Designing a minibinder against a Eubacteriales N-acetyltransferase

The target is an N-acetyltransferase from Eubacteriales, or possibly one domain of it: MIIEVTEKDKRERVCREILRSLPDWFGNRESVEEYALGCRELPVWADTDSDKARGFTAFRPTSGCAGEIYVMGVSREHHRKGLGRELFWALYRYAKDEGFKFLTVKTVQMGCYPDYDRTNLFYQSLGFQELETFPTLWDEQNPCQVYIMEVK

The starting design is a helical minibinder of 73 residues: NEAEKELVKVFNHYSRAGVGNAEAFEEFKEMLRRVVRRYGLTPAEVVAVAREKYYPEGAKKLVAGVERFFASQ

Predicted complex (target, then binder):
């Protein structure tokens, strides 16, 4: 069941716990902690069965008309079971209700790593379109692909 | 410092390319050799960076790779 997580400490914990379970995507401590602290101040949705979340996402406004998927994580054992799509639609509905016109997301460009290739295909399947690639925004091993979607 | 930043790039790349994948490990060795030589790093220093910059789950796998690298030199 997808729920909105409104308590700041719980937002932080859910983010940290899930990202720590995904070292292939979220490798180092500094990145995980930065996302976890950021999630305290952002709208967060999670799929939790009881006390343990299986996935989460957070929304961050980036302008008056656009917001981004700030971070999304699904436990590896639940990949490809529709959970990421359910989390996305909760975020999308929020963005629509709040009047945002566009959603964006950044990921490692297609062709670099198998797990990120699947992530790229996932965003495309939701209706995201490639906007621009930034080869040096992060580092040369991880060229940044920006996706964009209109909120209708 | 710069040596730590370069090691983190090597470690992240290995993690994303697939720890345990033979081709990924060959690339990891080449990249790690360059950083170790450039900064004069000891095995203990490289291990320390992995343990400092990564949570135990990821650090354990990276340390195993580092140990295999130095054993092969």
């Amino acid at each position: 069941m997808i729920i909105e997580v409104t308590e700041k400490d719980k937002r932080e914990r859910v983010c940290r716990e899930i990202l720590r379970s995904l070292p292939d995507w979220f490798g180092n401590r500094e990145s995980v902690e930065e996302y976890a602290l950021g999630c305290r101040e952002l709208p967060v949705w999670a799929d939790t069965d009881s006390d343990k979340a299986r996935g989460f996402t957070a929304f961050r406004p980036t302008s008056g008309c656009a917001g981004e998927i700030y971070v999304m994580g699904v436990s590896r054992e639940h990949h490809r079971k529709g959970l990421g799509r359910e989390l996305f639609w909760a975020l999308y509905r929020y963005a629509k209700d709040e009047g945002f016109k566009f959603l964006t997301v950044k990921t490692v460009q297609m062709g670099c790593y198998p797990d990120y290739d699947r992530t790229n295909l996932f965003y495309q399947s939701l209706g995201f379109q490639e906007l621009e690639t930034f080869p040096t925004l992060w580092d040369e091993q991880n060229p940044c692909q920006v996706y964009i979607m209109e909120v209708k | 410092n710069e040596a730590e930043k370069e090691l983190v790039k090597v470690f992240n790349h290995y993690s994303r390319a697939g720890v345990g994948n033979a081709e990924a490990f060959e690339e990891f060795k080449e990249m790690l050799r360059r950083v170790v030589r450039r900064y004069g790093l000891t095995p203990a220093e490289v291990v320390a960076v992995a343990r400092e910059k990564y949570y135990p789950e990821g650090a354990k796998k990276l340390v195993a790779g580092v140990e295999r690298f130095f054993a092969s030199q």

The site has two neighboring parts. The binder's first helix lies against target Tyr113, Tyr116, Gln141 and Asn142. The stretch joining its third and fourth helices meets target Arg20, the loop residues Gly27 and Asn28, and a helix bearing Arg29, Val32 and Glu33.

All structures and effects on binding here are computed from a model's assessment of the interface, not measured. Each variant is made from and compared with the template, meaning the best design so far.

What does Glu57Ala do, given that Glu57 in the binder's fourth helix forms a salt bridge with target Arg20? Predicted affinity is lower. Alanine finds no lasting contact, and binder Tyr55 loses its hydrogen bond to target Glu33. The salt bridge probably both attracts the target and steadies the adjacent binder loop.

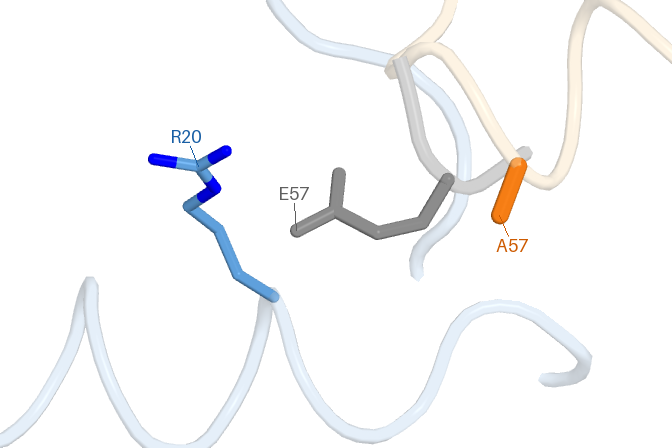
Glu57Ala beside target Arg20, with the old side chain in gray, the new one in orange and the target in blue. Only one of the repeated predictions is pictured each time, with dashes for its possible hydrogen bonds; a bond that most other predictions lack is treated as absent in the text.

What if the same partner of target Arg20 takes the opposite charge, with Glu57Lys? This lowers predicted affinity. The lysine rests against target Pro23, while binder Tyr55 gains a backbone hydrogen bond with target Gly27 but loses its bond to Glu33. The new contacts apparently cannot make up for the missing charge pair.

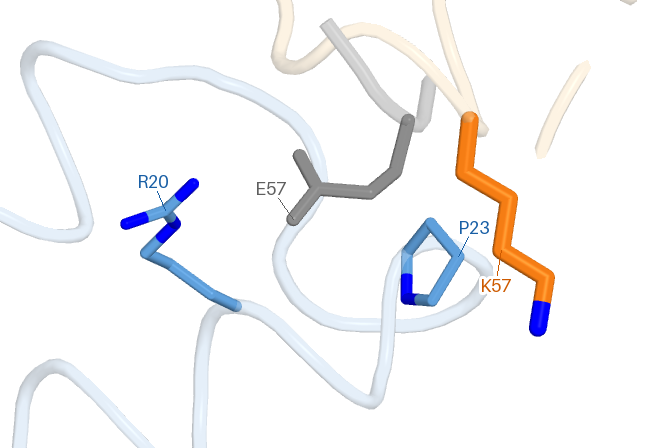
Glu57Lys with target Arg20 and Pro23.

How does Tyr55Pro fare? This binder loop tyrosine lies against target Arg20, Arg29 and Val32 and hydrogen bonds to Glu33. Predicted affinity is far lower, and the binder cannot be placed reliably. Proline removes both the aromatic ring and the hydroxyl and restricts the backbone, any of which could matter.

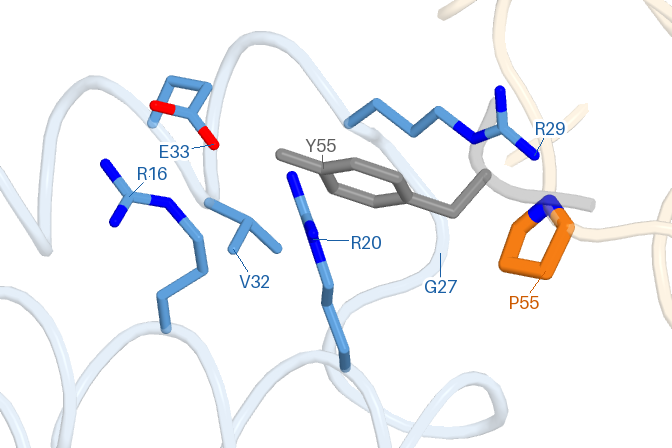
Tyr55Pro among target Arg16, Arg20, Gly27, Arg29, Val32 and Glu33.

What comes of Arg16Thr/Lys53Gln? Binder Arg16, in the first helix, touches target Tyr113 and Tyr116 and hydrogen bonds to Asn142. Binder Lys53, in the third, bonds backbone to backbone with target Arg29. The pair gives lower predicted affinity. Gln53 keeps the backbone bond, and Thr16 still meets both tyrosines but bonds to the backbone of target Asp24 instead of to Asn142. Threonine's shorter reach may be the cost, though neither change is tested alone.

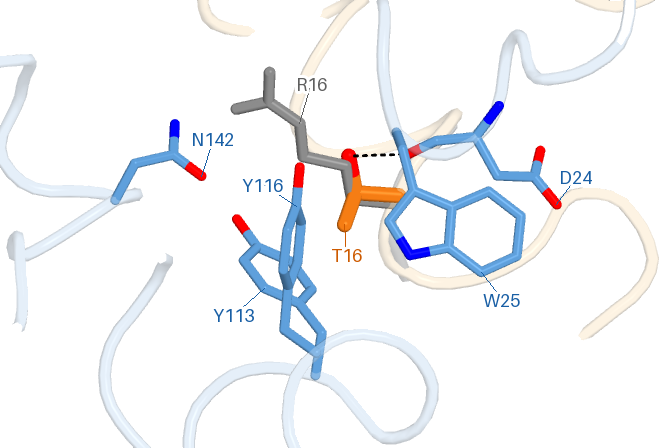
Arg16Thr with target Asp24, Trp25, Tyr113, Tyr116 and Asn142.

And Arg16His/Tyr55Asp, which replaces both the arginine on target Tyr113 and Tyr116 and the tyrosine bonded to target Glu33? Predicted affinity falls much lower, with no dependable model of the complex. Aspartate plausibly suits the site poorly, being short and charged like Glu33, but the histidine may contribute too.

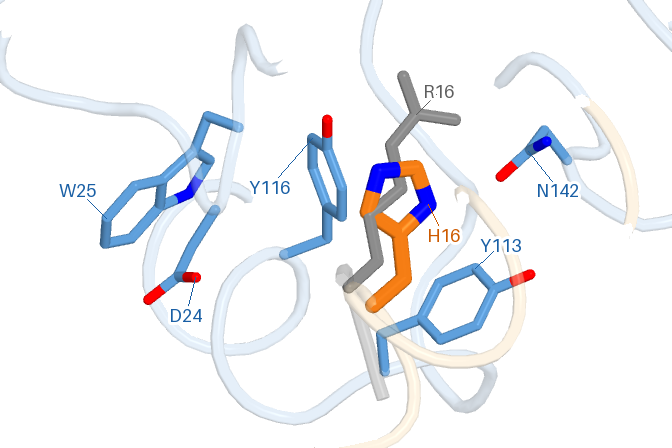
Arg16His with target Asp24, Trp25, Tyr113, Tyr116 and Asn142.

What happens at the rim with Asn12Ser/Arg51Phe? Asn12 in the binder's first helix only grazes target Gly27 and Asn28, as Arg51 in its third does target Arg29. The variant has lower predicted affinity. Ser12 holds no steady contact and Phe51 still just brushes Arg29, so the contacts offer little explanation.

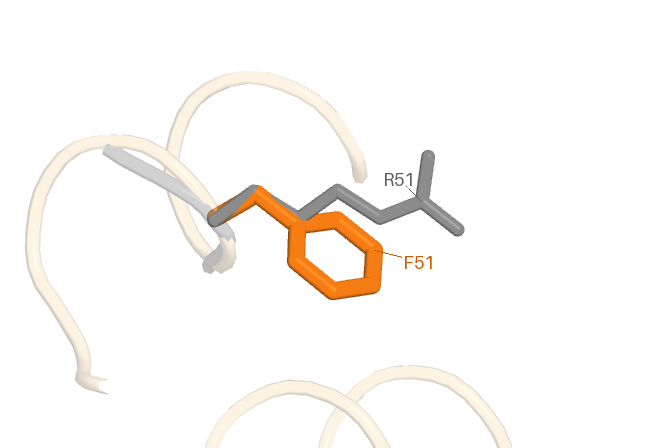
Arg51Phe, with no target residue near enough to draw.

How does the binder loop respond to Tyr54Ala/Tyr55Phe? Tyr54 covers target Gly27 and Asn28, and its backbone bonds to Arg29, while Tyr55 reaches target Arg20, Arg29, Val32 and Glu33. Predicted affinity is much lower, and the binder's position becomes uncertain. Losing the ring at 54, the hydroxyl at 55, or both could be responsible.

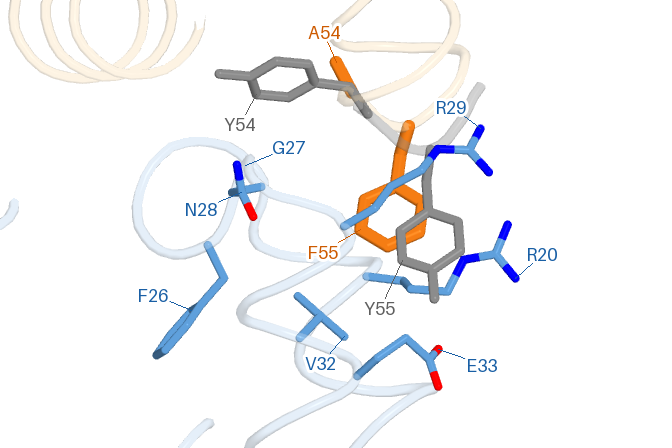
Tyr54Ala/Tyr55Phe with target Arg20, Gly27, Asn28, Arg29, Val32 and Glu33.

What does Lys53Phe do at a position that holds target Arg29 through the backbone? Predicted affinity comes out lower. The backbone hydrogen bond survives, so the contacts do not account for the drop. The bulky ring gains no target partner and may be awkward at this helix end.

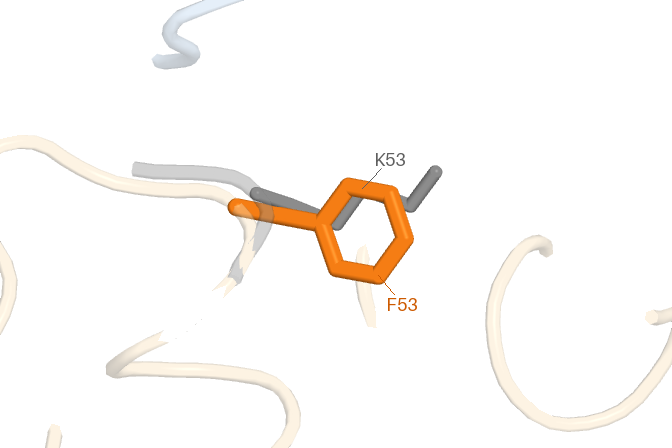
Lys53Phe, with no target residue within drawing distance.

What about Ala17Pro/Glu52Gln/Glu57Arg? Binder Ala17 touches target Tyr113, the backbone of binder Glu52 bonds to target Arg29, and binder Glu57 pairs with target Arg20. Together the changes give far lower predicted affinity and no trustworthy bound arrangement. Proline may distort the first helix and arginine may repel Arg20, but their effects cannot be separated.

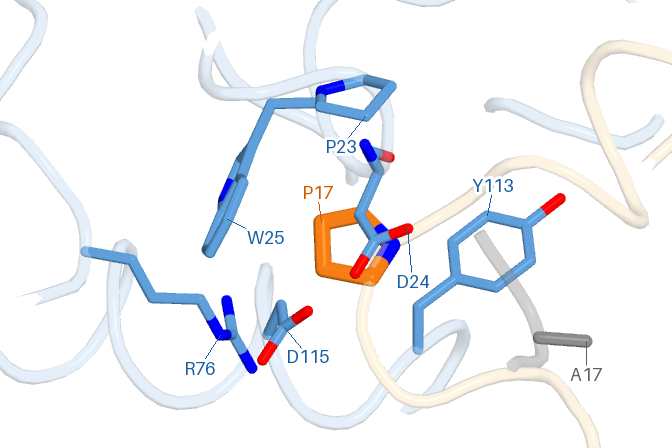
Ala17Pro laid onto the template's pose, near target Pro23, Asp24, Trp25, Arg76, Tyr113 and Asp115.

What follows from Gly58His, at a fourth-helix position with no steady target contact? Predicted affinity is higher, and this variant becomes the template. His58 settles against target Pro23, although binder His13 stops packing against target Gln141. A flat ring on proline is a common favorable pairing, and it probably covers surface that glycine cannot reach.

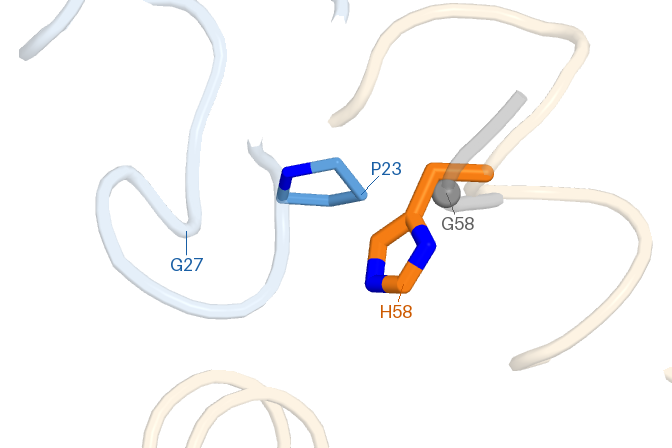
Gly58His with target Pro23 and Gly27.

How does Arg16Tyr/Glu45Gln compare with this new template? Binder Arg16 lies on target Tyr113, Tyr116 and Asn142, hydrogen bonding to the asparagine, while Glu45 in the binder's third helix has no regular partner on the target. The result is higher predicted affinity, and both changes carry forward. Tyr16 gives up the hydrogen bond but keeps those neighbors and adds target Trp25. Gln45 stays out of contact. A ring fitting into this aromatic patch is the likelier cause, though removing the charge at 45 may also count.

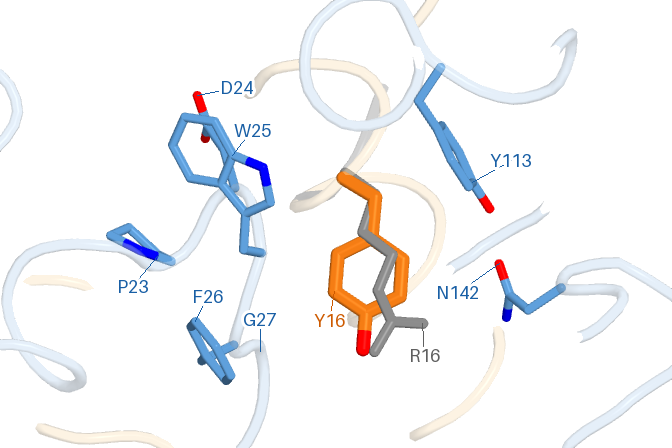
Arg16Tyr with target Asp24, Trp25, Phe26, Tyr113 and Asn142.

What if Tyr54Asn/Tyr55Gln puts amides in the binder loop? Tyr54 currently rests on target Gly27 and Asn28, and Tyr55 meets target Arg20, Arg29, Val32 and Glu33. Predicted affinity drops far lower, and no convincing complex emerges. Amides can hydrogen bond, but they presumably cannot replace the broad packing faces of the rings.

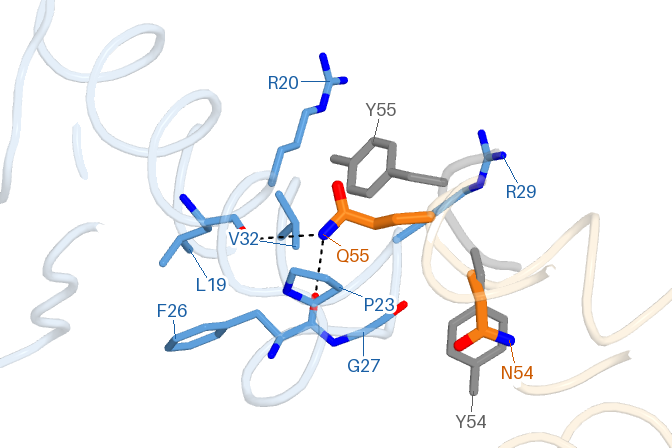
Tyr54Asn/Tyr55Gln with target Arg20, Pro23, Phe26, Gly27, Arg29 and Val32.

Where does Ala22Pro/Lys53Gly/Tyr54Phe lead? Ala22 in the binder's second helix makes no lasting contact, Lys53 shares a backbone bond with target Arg29, and Tyr54 covers target Gly27 and Asn28. Predicted affinity is higher, so all three changes enter the template. Pro22 stays off the target, while Gly53 and Phe54 preserve the earlier contacts. Elsewhere, binder Asn12 now packs against and hydrogen bonds to target Asn28, and binder Tyr16 reaches target Asp24. The binder may be seating more closely, though no single change can take the credit.

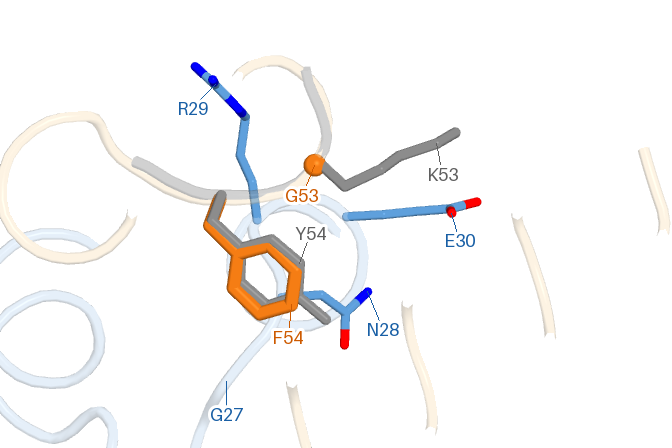
Lys53Gly/Tyr54Phe with target Gly27, Asn28, Arg29 and Glu30.

What is the effect of Val8Ala, where the first-helix valine now leans on target Asn28? It leaves predicted affinity far lower. Ala8 loses that contact, binder Asn12 loses its packing on Asn28 and its bond to that residue's backbone, and binder Tyr16 parts from target Asp24. Valine's branched side chain seems to brace this whole stretch of helix against the target loop.

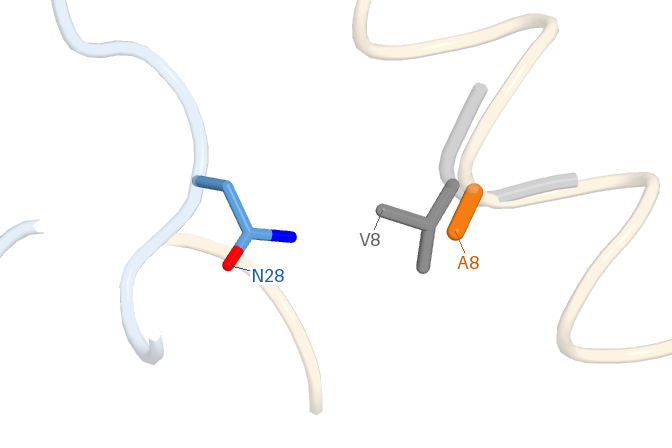
Val8Ala beside target Asn28.

How does Asn12Ala/Tyr16Arg/Tyr55Leu turn out? Binder Asn12 bonds to the backbone and side chain of target Asn28. Binder Tyr16 nestles among target Asp24, Trp25, Phe26, Tyr113, Tyr116 and Asn142, and binder Tyr55 spans target Arg20, Arg29, Val32 and Glu33. Predicted affinity is much lower, with no reliable placement from which to read contacts. Removing hydrogen bonding groups and aromatic rings together probably weakens both parts of the interface.

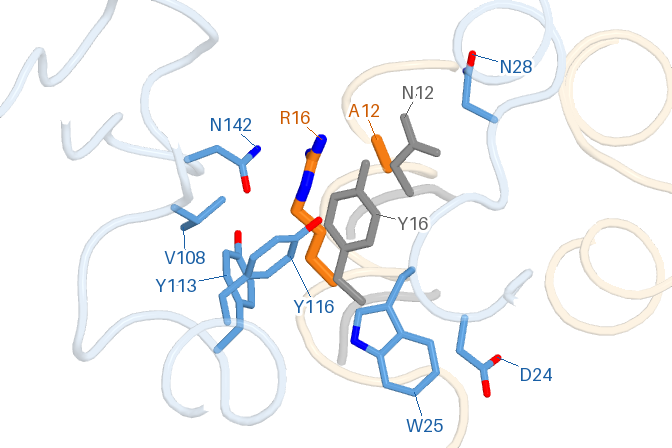
Asn12Ala/Tyr16Arg with target Asp24, Trp25, Asn28, Tyr113, Tyr116 and Asn142.

What does Asn12Pro alone do to the binder's hydrogen bonding partner for target Asn28? Far lower predicted affinity results, and the binding arrangement is unresolved. Proline lacks the side-chain amide that makes those bonds, and it may also kink the first helix.

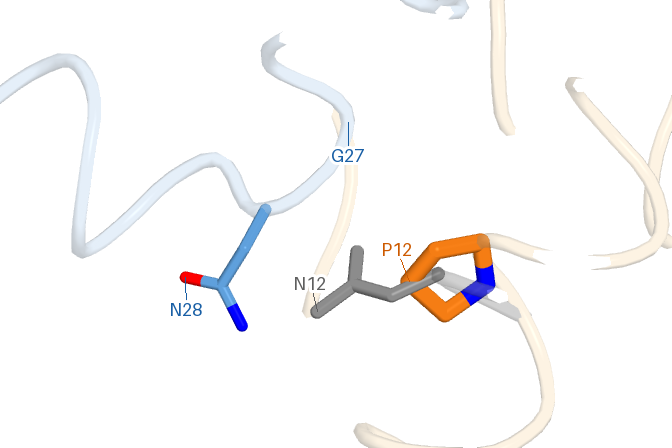
Asn12Pro with target Gly27 and Asn28.

What happens with Lys9Tyr/Tyr55Met? Lys9 in the binder's first helix only skims target Asp139, while Tyr55 sits on target Arg20, Arg29 and Val32 and bonds to Glu33. Predicted affinity is far lower, and the model gives no assured fit. Methionine offers neither a ring nor a hydroxyl, a likely cause given the other variants at 55, although Tyr9 cannot be ruled out.

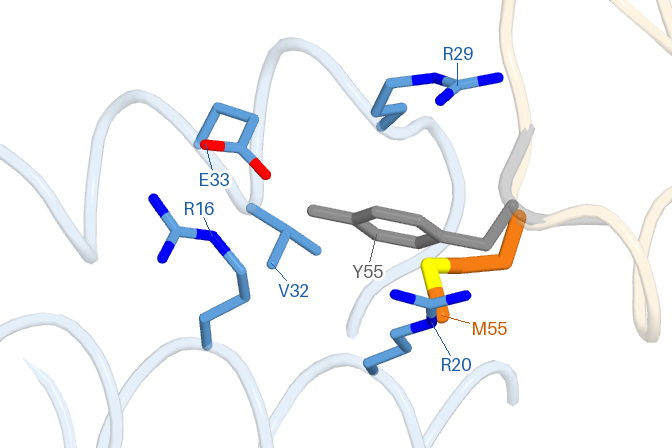
Tyr55Met laid onto the template's pose, near target Arg16, Arg20, Arg29, Val32 and Glu33.

The best design overall carries Arg16Tyr/Ala22Pro/Glu45Gln/Lys53Gly/Tyr54Phe/Gly58His. Its predicted affinity is far higher than that of the starting design, and its interface is modelled with confidence.

Its sequence is: NEAEKELVKVFNHYSYAGVGNPEAFEEFKEMLRRVVRRYGLTPAQVVAVAREGFYPEHAKKLVAGVERFFASQ

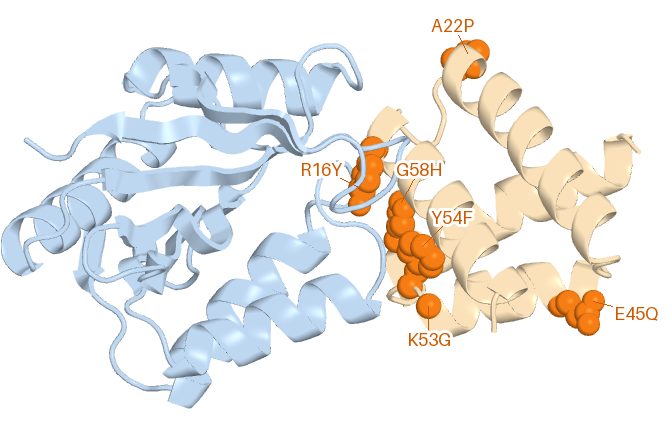
The whole final complex, with the target in pale blue, the binder in pale orange and the side chains that differ from the start as orange spheres.

Against this target, the predictions favor a binder that holds both parts of the site. On the first helix, that means a branched nonpolar valine at 8 and a hydrogen bonding asparagine at 12, both against target Asn28. Tyrosine at 16 appears to suit the aromatic patch of target Trp25, Phe26, Tyr113 and Tyr116. Binder His13 and Ala17 also meet target Tyr113, and binder Met31 touches target Gln141, though no variant isolates their roles.

Across the site, the predictions favor a backbone bond from position 53 to target Arg29, which glycine can supply, and an aromatic ring at 54 over target Gly27 and Asn28, where the hydroxyl seems dispensable. They also favor tyrosine at 55, with its ring against target Arg20, Arg29 and Val32 and its hydroxyl available to Glu33. An acidic side chain at 57 pairs with target Arg20, and histidine at 58 covers target Pro23.

The predictions argue against trimming binder Val8, removing or reversing the charge at 57, and putting phenylalanine at 53. Proline is accepted at 22, away from the interface, but the variants that place it in the first helix have far lower predicted affinity. So does every variant that replaces Tyr55, whether alone or alongside other changes.